# Fitting a minibinder to a DUF309 protein

The surface covered by this binder belongs to a DUF309 domain-containing protein from Allobacillus. It is built mostly from helices, with aromatic and aliphatic side chains lying among arginines, lysines and a few acids. A 94-residue minibinder meets it with its third and fourth helices and the loop between them.

Target sequence: MYPKQFLEYLYEFHYTRDYFECHEVLEDFWKNKTEMKRDSVWTGLIQLAVSLYHYRRGNMVGAKKLIDRCNEKLMEHPDELDCLGLSNRELLTLVSDLQYNIDANVPYKSVDLPIASEKLKEKLQHFAIQKNEHTEYAYQVTDERVIHRHLKEFRNDH

Starting binder: MSRFSPEIVELARAVISAAEALGDSRSEEHEDAFEEALAALLRQLRAEPERYDDERLRAIADYLVEELIDSDSLDMLSIAMRIERRILRLIEER

Modelled complex:
């Protein structure tokens, strides 16, 4: 019962950290498959990804505006978050922590969305495997998960 | 000295104006005008890499993003993200 675009959002959010792509996929879904309500769980999730995009790049003003708007949207839709297989309580805590960290100029660190549904975790893992297309790029895409771990260390400059 | 040259300020204002028109009413004409304004800004930034170093490119991108995301509009957010990515691509090309 999960939209393909939500699975793709979760994939990019966790497996690639491509927050720009997170925004592209979910905005396309919001425009074409929903009533485009500005006050929705979808707009909140879009704003979360774009806030992290700006946070990672050091635009703290932009990151703060977006995480505050994200908080407002998600607080109004806790049941919809639960229906999507996310922990609404843990997600709202995560957003609140991001608000404080951005205000305090804490350096960016990646975060993981609190997936509560085991079915969603399994579907996400399956989606990630299919995204790799093992017959064409399976070896290199599997190595990309390892490379991403190494790139995280390089990007974070230990 | 001023933060940016008068030429860059005028080009940035043209990008903002075209972005706002596109965000208010999506049309082929508004998309073409937006792309033309953005291309003009990018040409000027690309032409003087010593004047527009990485720090200045980031400042210009941040300024445009901040100007465009004052509204709670996902269309304006999307346009702002397009502008930022195009400007920051200049850093990657160097």

All structures and binding effects here are computed predictions, not experimental findings. At each step, a script makes a pair of edits to the running best binder, which begins as the starting design.

## Helix 4 and its neighbours

Step 1 makes M81I and E84F in helix 4. M81 nestles among the target's F20, H23, V50 and Y53, while E84 rests on target Y53 and forms a salt bridge with target R57. We'd expect this variant to bind more weakly than the running best. It has no reliable predicted placement, so its contacts are unknown. Trading flexible methionine for a branched side chain may spoil the fit, and phenylalanine cannot keep the charge pair.

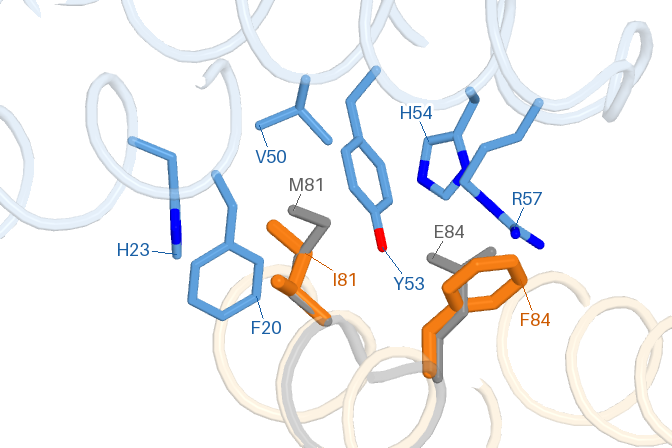
M81I and E84F overlaid on the earlier pose, with old side chains in gray, new ones in orange, and target F20, H23, V50, Y53 and R57 in blue. Throughout, dashed lines are the polar contacts of just the one model drawn; some don't hold up in repeat predictions, and the text doesn't count them.

Step 2 pairs E66A in helix 3 with L74E in helix 4. E66 lies against the target's V61, and L74 against its W30, T43 and I46. Predicted binding after these edits is weaker, and no trustworthy pose emerges. Pressing a carboxylate into a largely nonpolar patch is a plausible cost, although alanine's shorter reach could also matter.

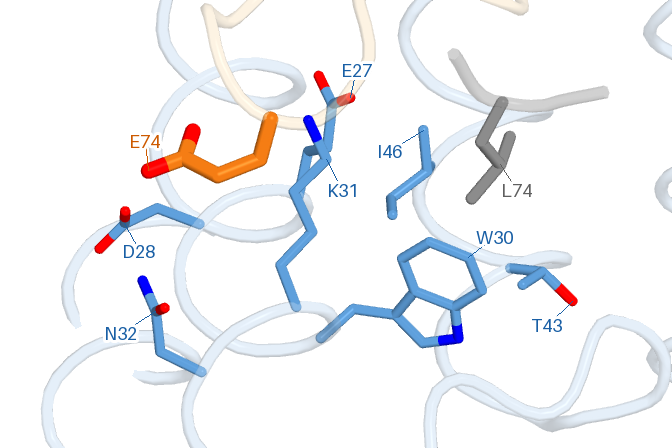
L74E overlaid on the earlier pose, near target W30, T43 and I46.

Step 3 revisits those contacts, with E66I beside target V61 and L74K at the target's W30 patch. Modelled affinity is lower than the running best's, and the binder's position is uncertain. Both charges have now fared poorly at position 74, which suggests a need for a hydrocarbon there, though position 66 changes each time too.

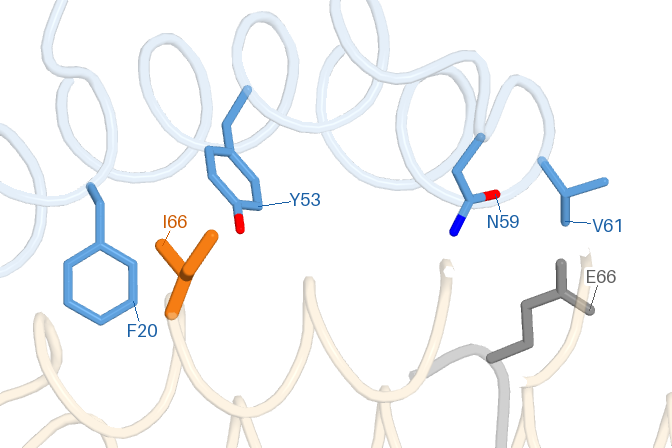
E66I overlaid on the earlier pose, near target N59 and V61.

Step 4 makes V65A in helix 3 and L88K in helix 4. V65 only grazes the target's H54 and N59, and L88 just reaches its R57. The predicted verdict is destabilizing for binding, with no dependable pose. Lysine might repel the target's arginine, but such light original contacts explain little.

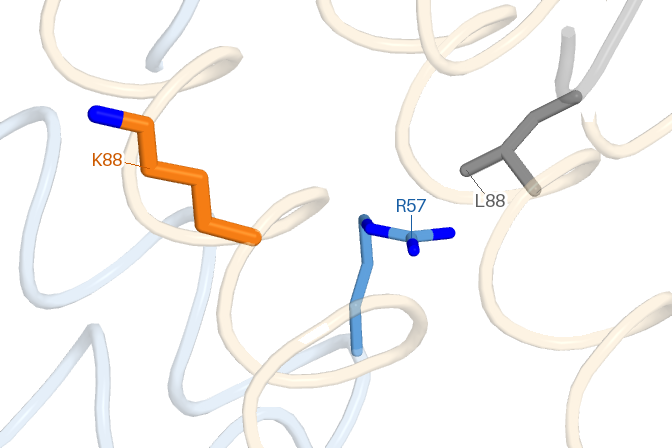
L88K overlaid on the earlier pose, beside target R57.

Step 5 combines L74I, at the target's W30 patch, with E84R, which replaces the acid touching target Y53 and R57. We'd expect weaker binding than the running best's. The complex is too uncertain to read contacts from, but turning a salt bridge into a meeting of two arginines is a likely liability.

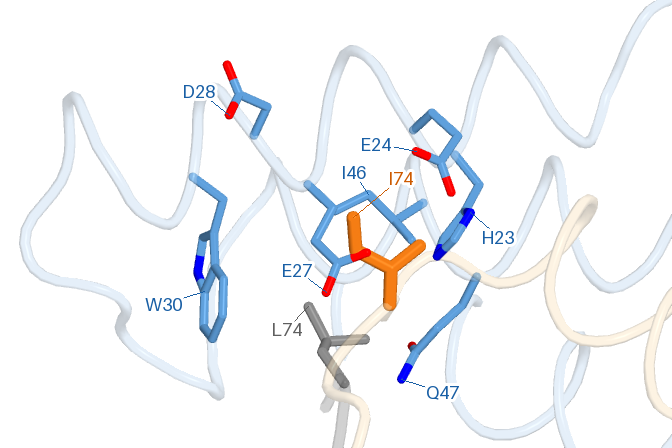
L74I overlaid on the earlier pose, near target E27, W30 and I46.

Step 6 tries E84R again, opposite target R57, now with S78N. The original serine, also in helix 4, hydrogen bonds to the target's E27. Computed binding is weaker, again without a convincing placement. The repeated charge reversal is a reasonable suspect, although it is never tested alone.

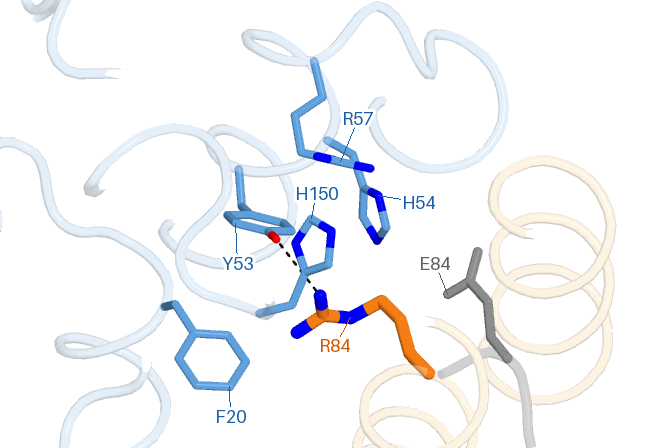
E84R with target F20, Y53, H54 and R57.

## The end of helix 3

Step 7 makes R26Y and I69Y. R26 sits in a loop with no steady hold on the target. I69 presses against the target's G62 and K65 and makes a backbone hydrogen bond with its R69. Predicted affinity falls below the running best's, and the binder finds no clear pose. Tyrosine may be too bulky for such a close approach to the target's helix.

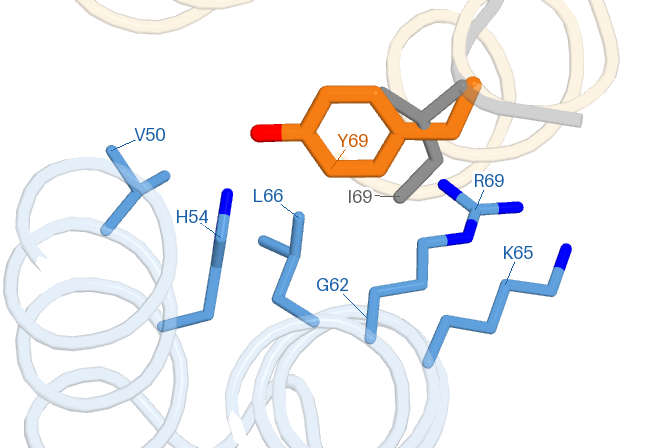
I69Y overlaid on the earlier pose, near target G62, K65, L66 and R69.

## The polar contacts of helix 4

Step 8 makes S78E and E84H, changing the partners of target E27 and of target Y53 and R57, respectively. The pair is predicted to destabilize binding. No pose is secure, but the charges offer an explanation: one edit brings an acid toward another acid, and the other takes an acid away from an arginine. The starting design is still the running best.

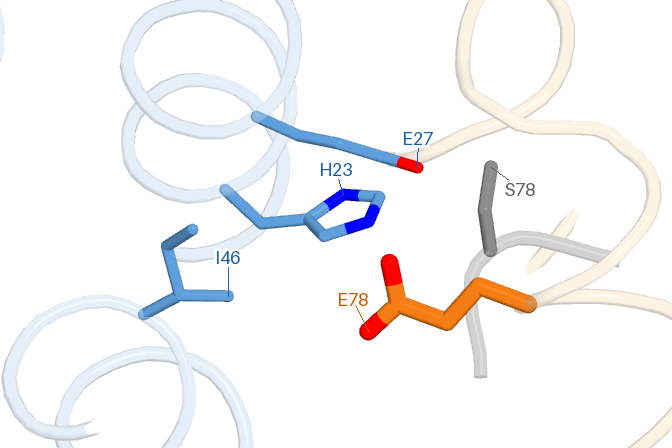
S78E overlaid on the earlier pose, near target H23, E27 and I46.

Step 9 makes A80S and E84D, both in helix 4. A80 has no lasting target contact, while E84 touches the target's Y53 and pairs with its R57. We'd expect binding to be far stronger than the running best's, and both edits carry forward.

D84 keeps the salt bridge and the contact with target Y53, adds a hydrogen bond to that tyrosine, and fits against target R57. Elsewhere, binder R89 gains contact with target L151, and binder S78 loses its bond to target E27. Aspartate is one methylene shorter than glutamate and seems to present the same charge at a better distance. S80 still makes no steady contact, but an indirect contribution cannot be excluded.

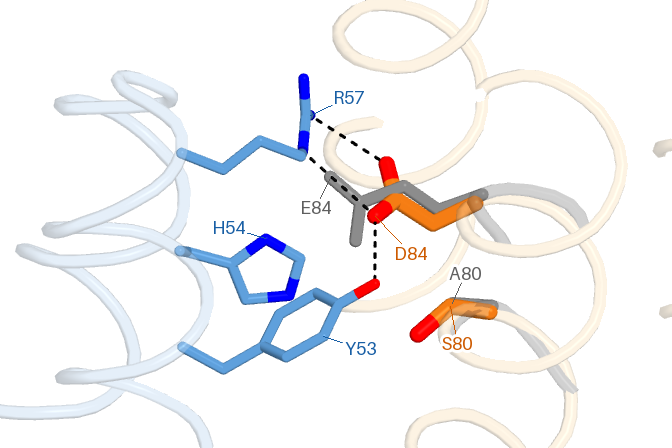
E84D and A80S, with the old binder overlaid on the new pose, near target Y53, H54 and R57.

## Around the target's R57 and N59

Step 10 makes D62L and L88D. D62, in helix 3, forms a salt bridge with target R57 and touches target N59, while L88 now leans on the same arginine. Predicted binding after these edits is weaker.

L62 still touches target N59, and D88 takes up a salt bridge with target R57. The binder shifts, regaining its S78 hydrogen bond but losing, among other contacts, D84's packing against the arginine. A charge pair from a new direction apparently does not make up for the original arrangement.

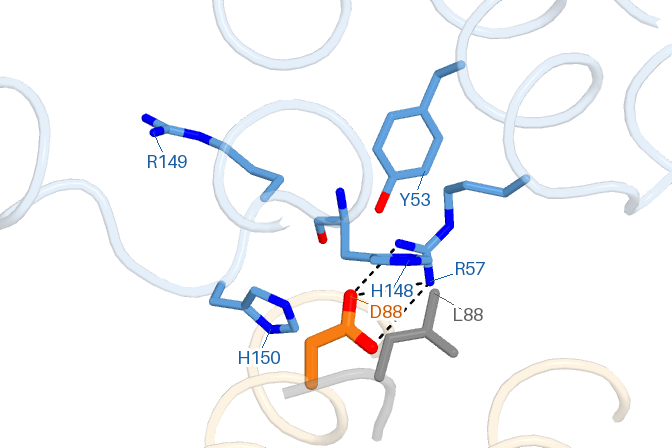
L88D with target Y53, R57 and R149.

Step 11 makes D62Q and E66H. D62 engages the target's R57 and N59, while E66 touches its V61 and has a backbone hydrogen bond with its K65. Modelled affinity is far lower than the running best's. Q62 retains only the contact with target N59, H66 merely skims the surface, and D84 no longer packs against target R57. Loosening two holds on helix 3 at once may account for the large drop.

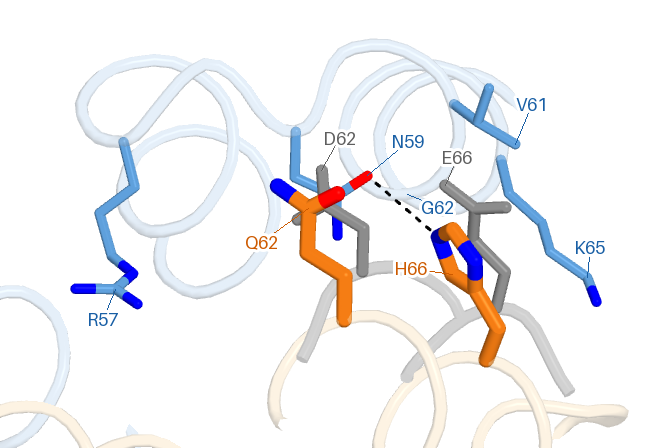
E66H and D62Q with target R57, N59, V61, G62 and K65.

## The connecting loop and its flanking helices

Step 12 makes D72E in the loop and L77F in helix 4. D72 hydrogen bonds to the target's Q47 and pairs with its K73, while L77 sits against its V50 and L66. The computed verdict is strongly destabilizing for binding.

E72 loses both partners and only brushes target R38. F77 keeps leucine's neighbours and adds target Q47, but the binder moves, and its D70 loses a backbone hydrogen bond with target R69. The larger side chains probably do not fit the original arrangement, even though the charge is unchanged.

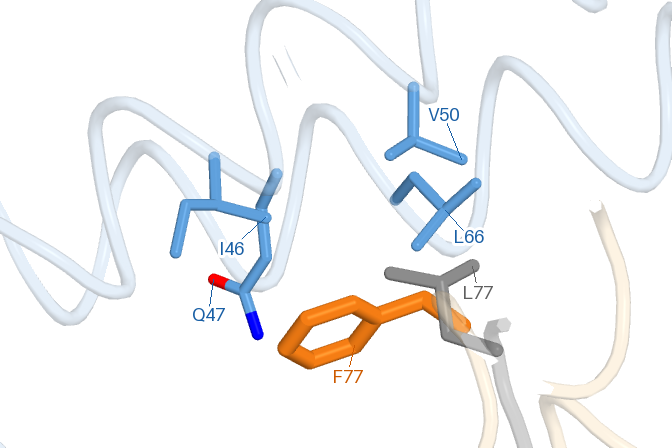
L77F with target I46, Q47, V50 and L66.

Step 13 makes E66Q, beside target V61 and K65, and L88P, where leucine rests on target R57. We'd expect much weaker binding than the running best's, and no credible pose is found. Proline lacks the backbone NH that a helix uses for hydrogen bonding, so it may distort helix 4. The lost charge at position 66 could add to the cost.

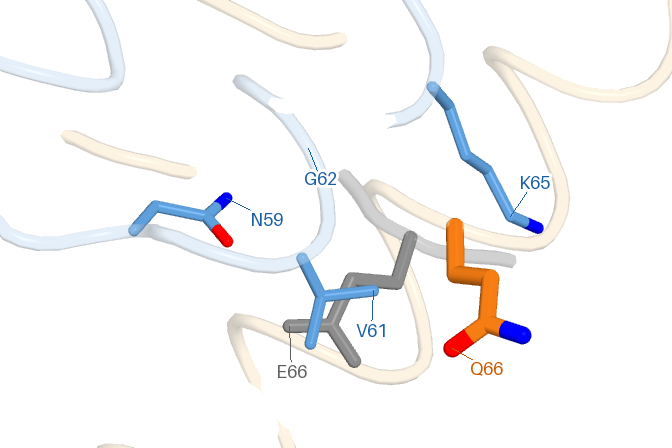
E66Q with target N59, V61, G62 and K65.

Step 14 makes D62N and S71W. D62 partners the target's R57 and N59, and the loop's S71 has a backbone hydrogen bond with its R69. Binding is predicted to be far weaker.

N62 stays against target N59 without the salt bridge. W71 spreads over the target's G62, K65, L66 and R69 and makes a backbone hydrogen bond with its Q47. In the shifted pose, binder I69 comes away from target G62 and K65. Tryptophan appears to win its contacts at a neighbour's expense.

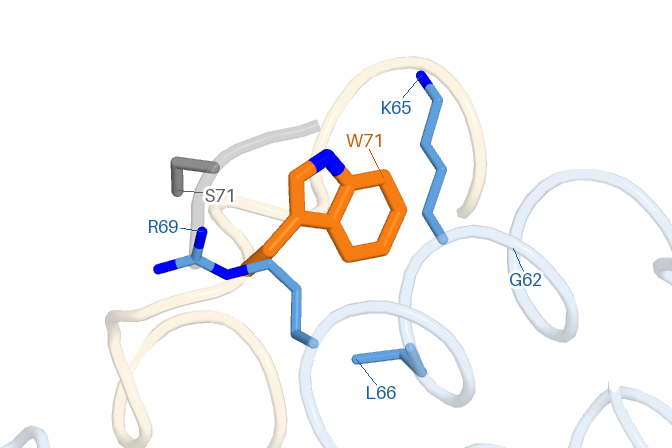
S71W, with the old binder overlaid on the new pose, near target G62, K65, L66 and R69.

Step 15 makes I69E and D84A. I69 covers the target's G62, K65 and L66, while D84 holds its Y53 and R57. Expected affinity is far below the running best's, and the placement is unresolved. Alanine can make neither of aspartate's polar interactions, and glutamate is probably a poor substitute for isoleucine's nonpolar packing, even with positive charges nearby.

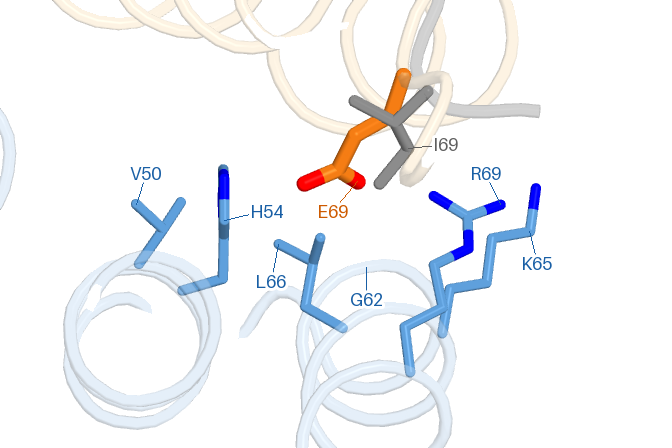
I69E overlaid on the earlier pose, near target G62, K65, L66 and R69.

## Beside the target's R57 and F20

Step 16 makes R58Y in helix 3 and R85H in helix 4. R58 sits near the like-charged target R57, and R85 lies on target F20. The pair is predicted to stabilize binding, and this variant becomes the running best.

Y58 rests against target R149, while H85 preserves the contact with target F20. Binder D72 gains packing on target R69 and binder S78 recovers its bond to target E27, though binder R89 leaves target L151. Removing positive charge near the target's arginines plausibly helps, but neither edit can be credited alone.

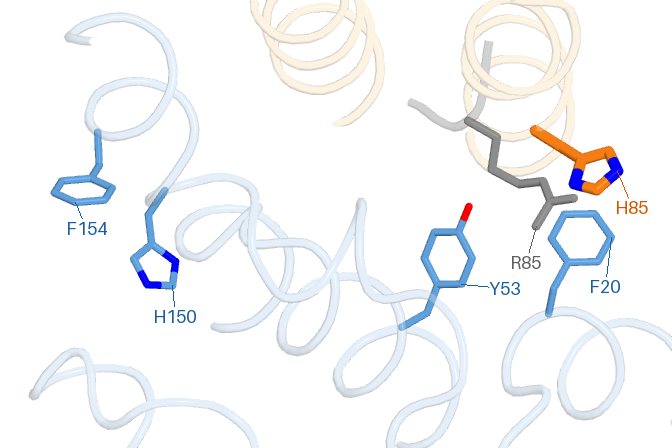
R85H with target F20, Y53, H150 and F154.

## The target's W30 patch and the helix 3 contacts

Step 17 makes I69A and L74I. I69 now lies against the target's K65 and L66, and L74 against its W30, T43 and I46. We'd expect binding to be far weaker than the running best's.

I74 keeps all of leucine's partners, but A69 no longer reaches target L66. The binder shifts, and its loop loses the hydrogen bonds from S71 to target R69 and from D72 to target Q47. The original side chains, one on either side of the loop, may together hold it in register.

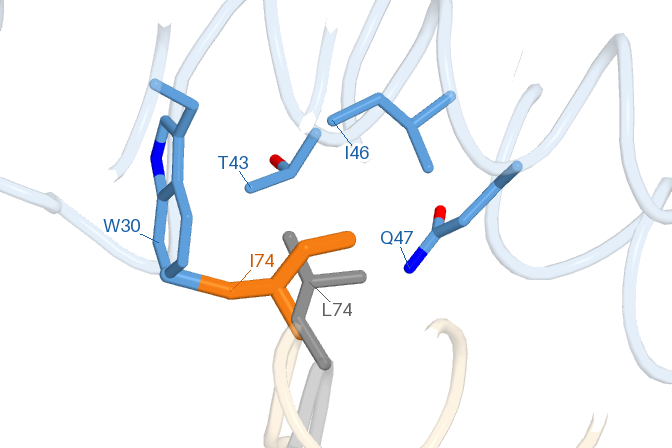
L74I with target W30, T43, I46 and Q47.

Step 18 makes D62S, at the salt bridge to target R57, and L74V, at the target's W30, T43 and I46. Predicted binding is weaker. S62 still touches target N59 but offers the arginine only a hydrogen bond. V74 keeps target W30 and T43 and exchanges target I46 for E27. Both the missing charge and valine's shorter reach could contribute.

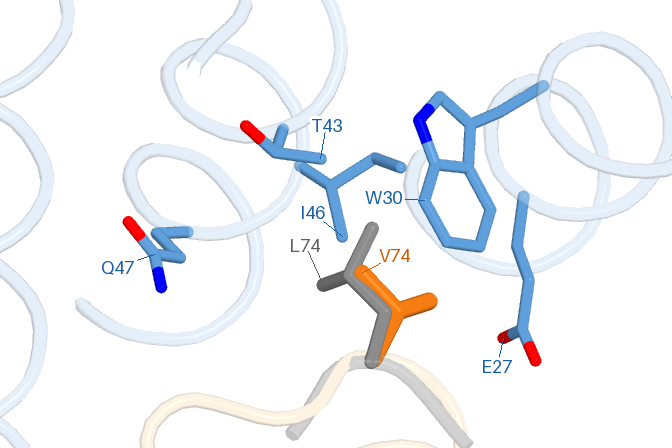
L74V with target E27, W30, T43, I46 and Q47.

## The whole interface

The best design overall comes from step 16 and carries R58Y, A80S, E84D and R85H. It is predicted to bind far better than the start, and its interface is modelled with confidence.

Final binder: MSRFSPEIVELARAVISAAEALGDSRSEEHEDAFEEALAALLRQLRAEPERYDDERLYAIADYLVEELIDSDSLDMLSISMRIDHRILRLIEER

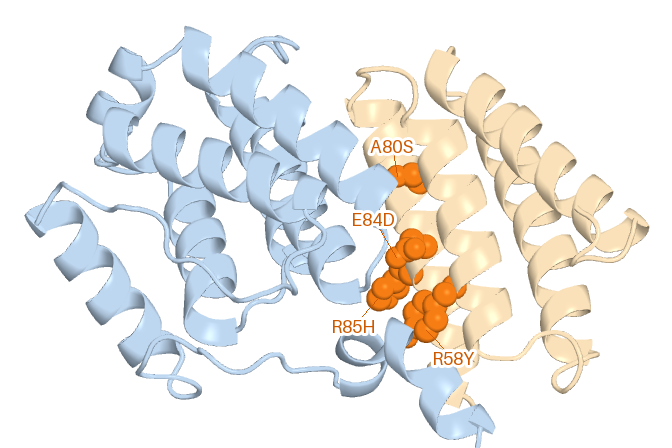
The final complex, with the target in pale blue, the binder in pale orange, and side chains that differ from the start as orange spheres.

Because the edits come in pairs, the preferences of single positions are inferences. The predictions favor short acids around the target's R57: aspartate at binder position 84, where it also bonds to target Y53, and at 62, where every replacement loses the salt bridge. Nearby, they favor tyrosine at 58 together with histidine at 85 over two arginines.

For nonpolar packing, the favored binder keeps I69 on target K65 and L66, L74 on the target's W30 patch, L77 on target V50 and L66, M81 among target F20, H23, V50 and Y53, and L88 alongside target R57. It also keeps E66 against target V61, and the small polar loop residues D70, S71 and D72, which between them engage the target's Q47, K65, R69 and K73.

The predictions discourage positive charge facing target R57, charged or beta-branched residues at binder position 74, extra bulk in and around the loop, and proline in helix 4. Above all, they favor side chains that add contacts while leaving the binder's pose undisturbed.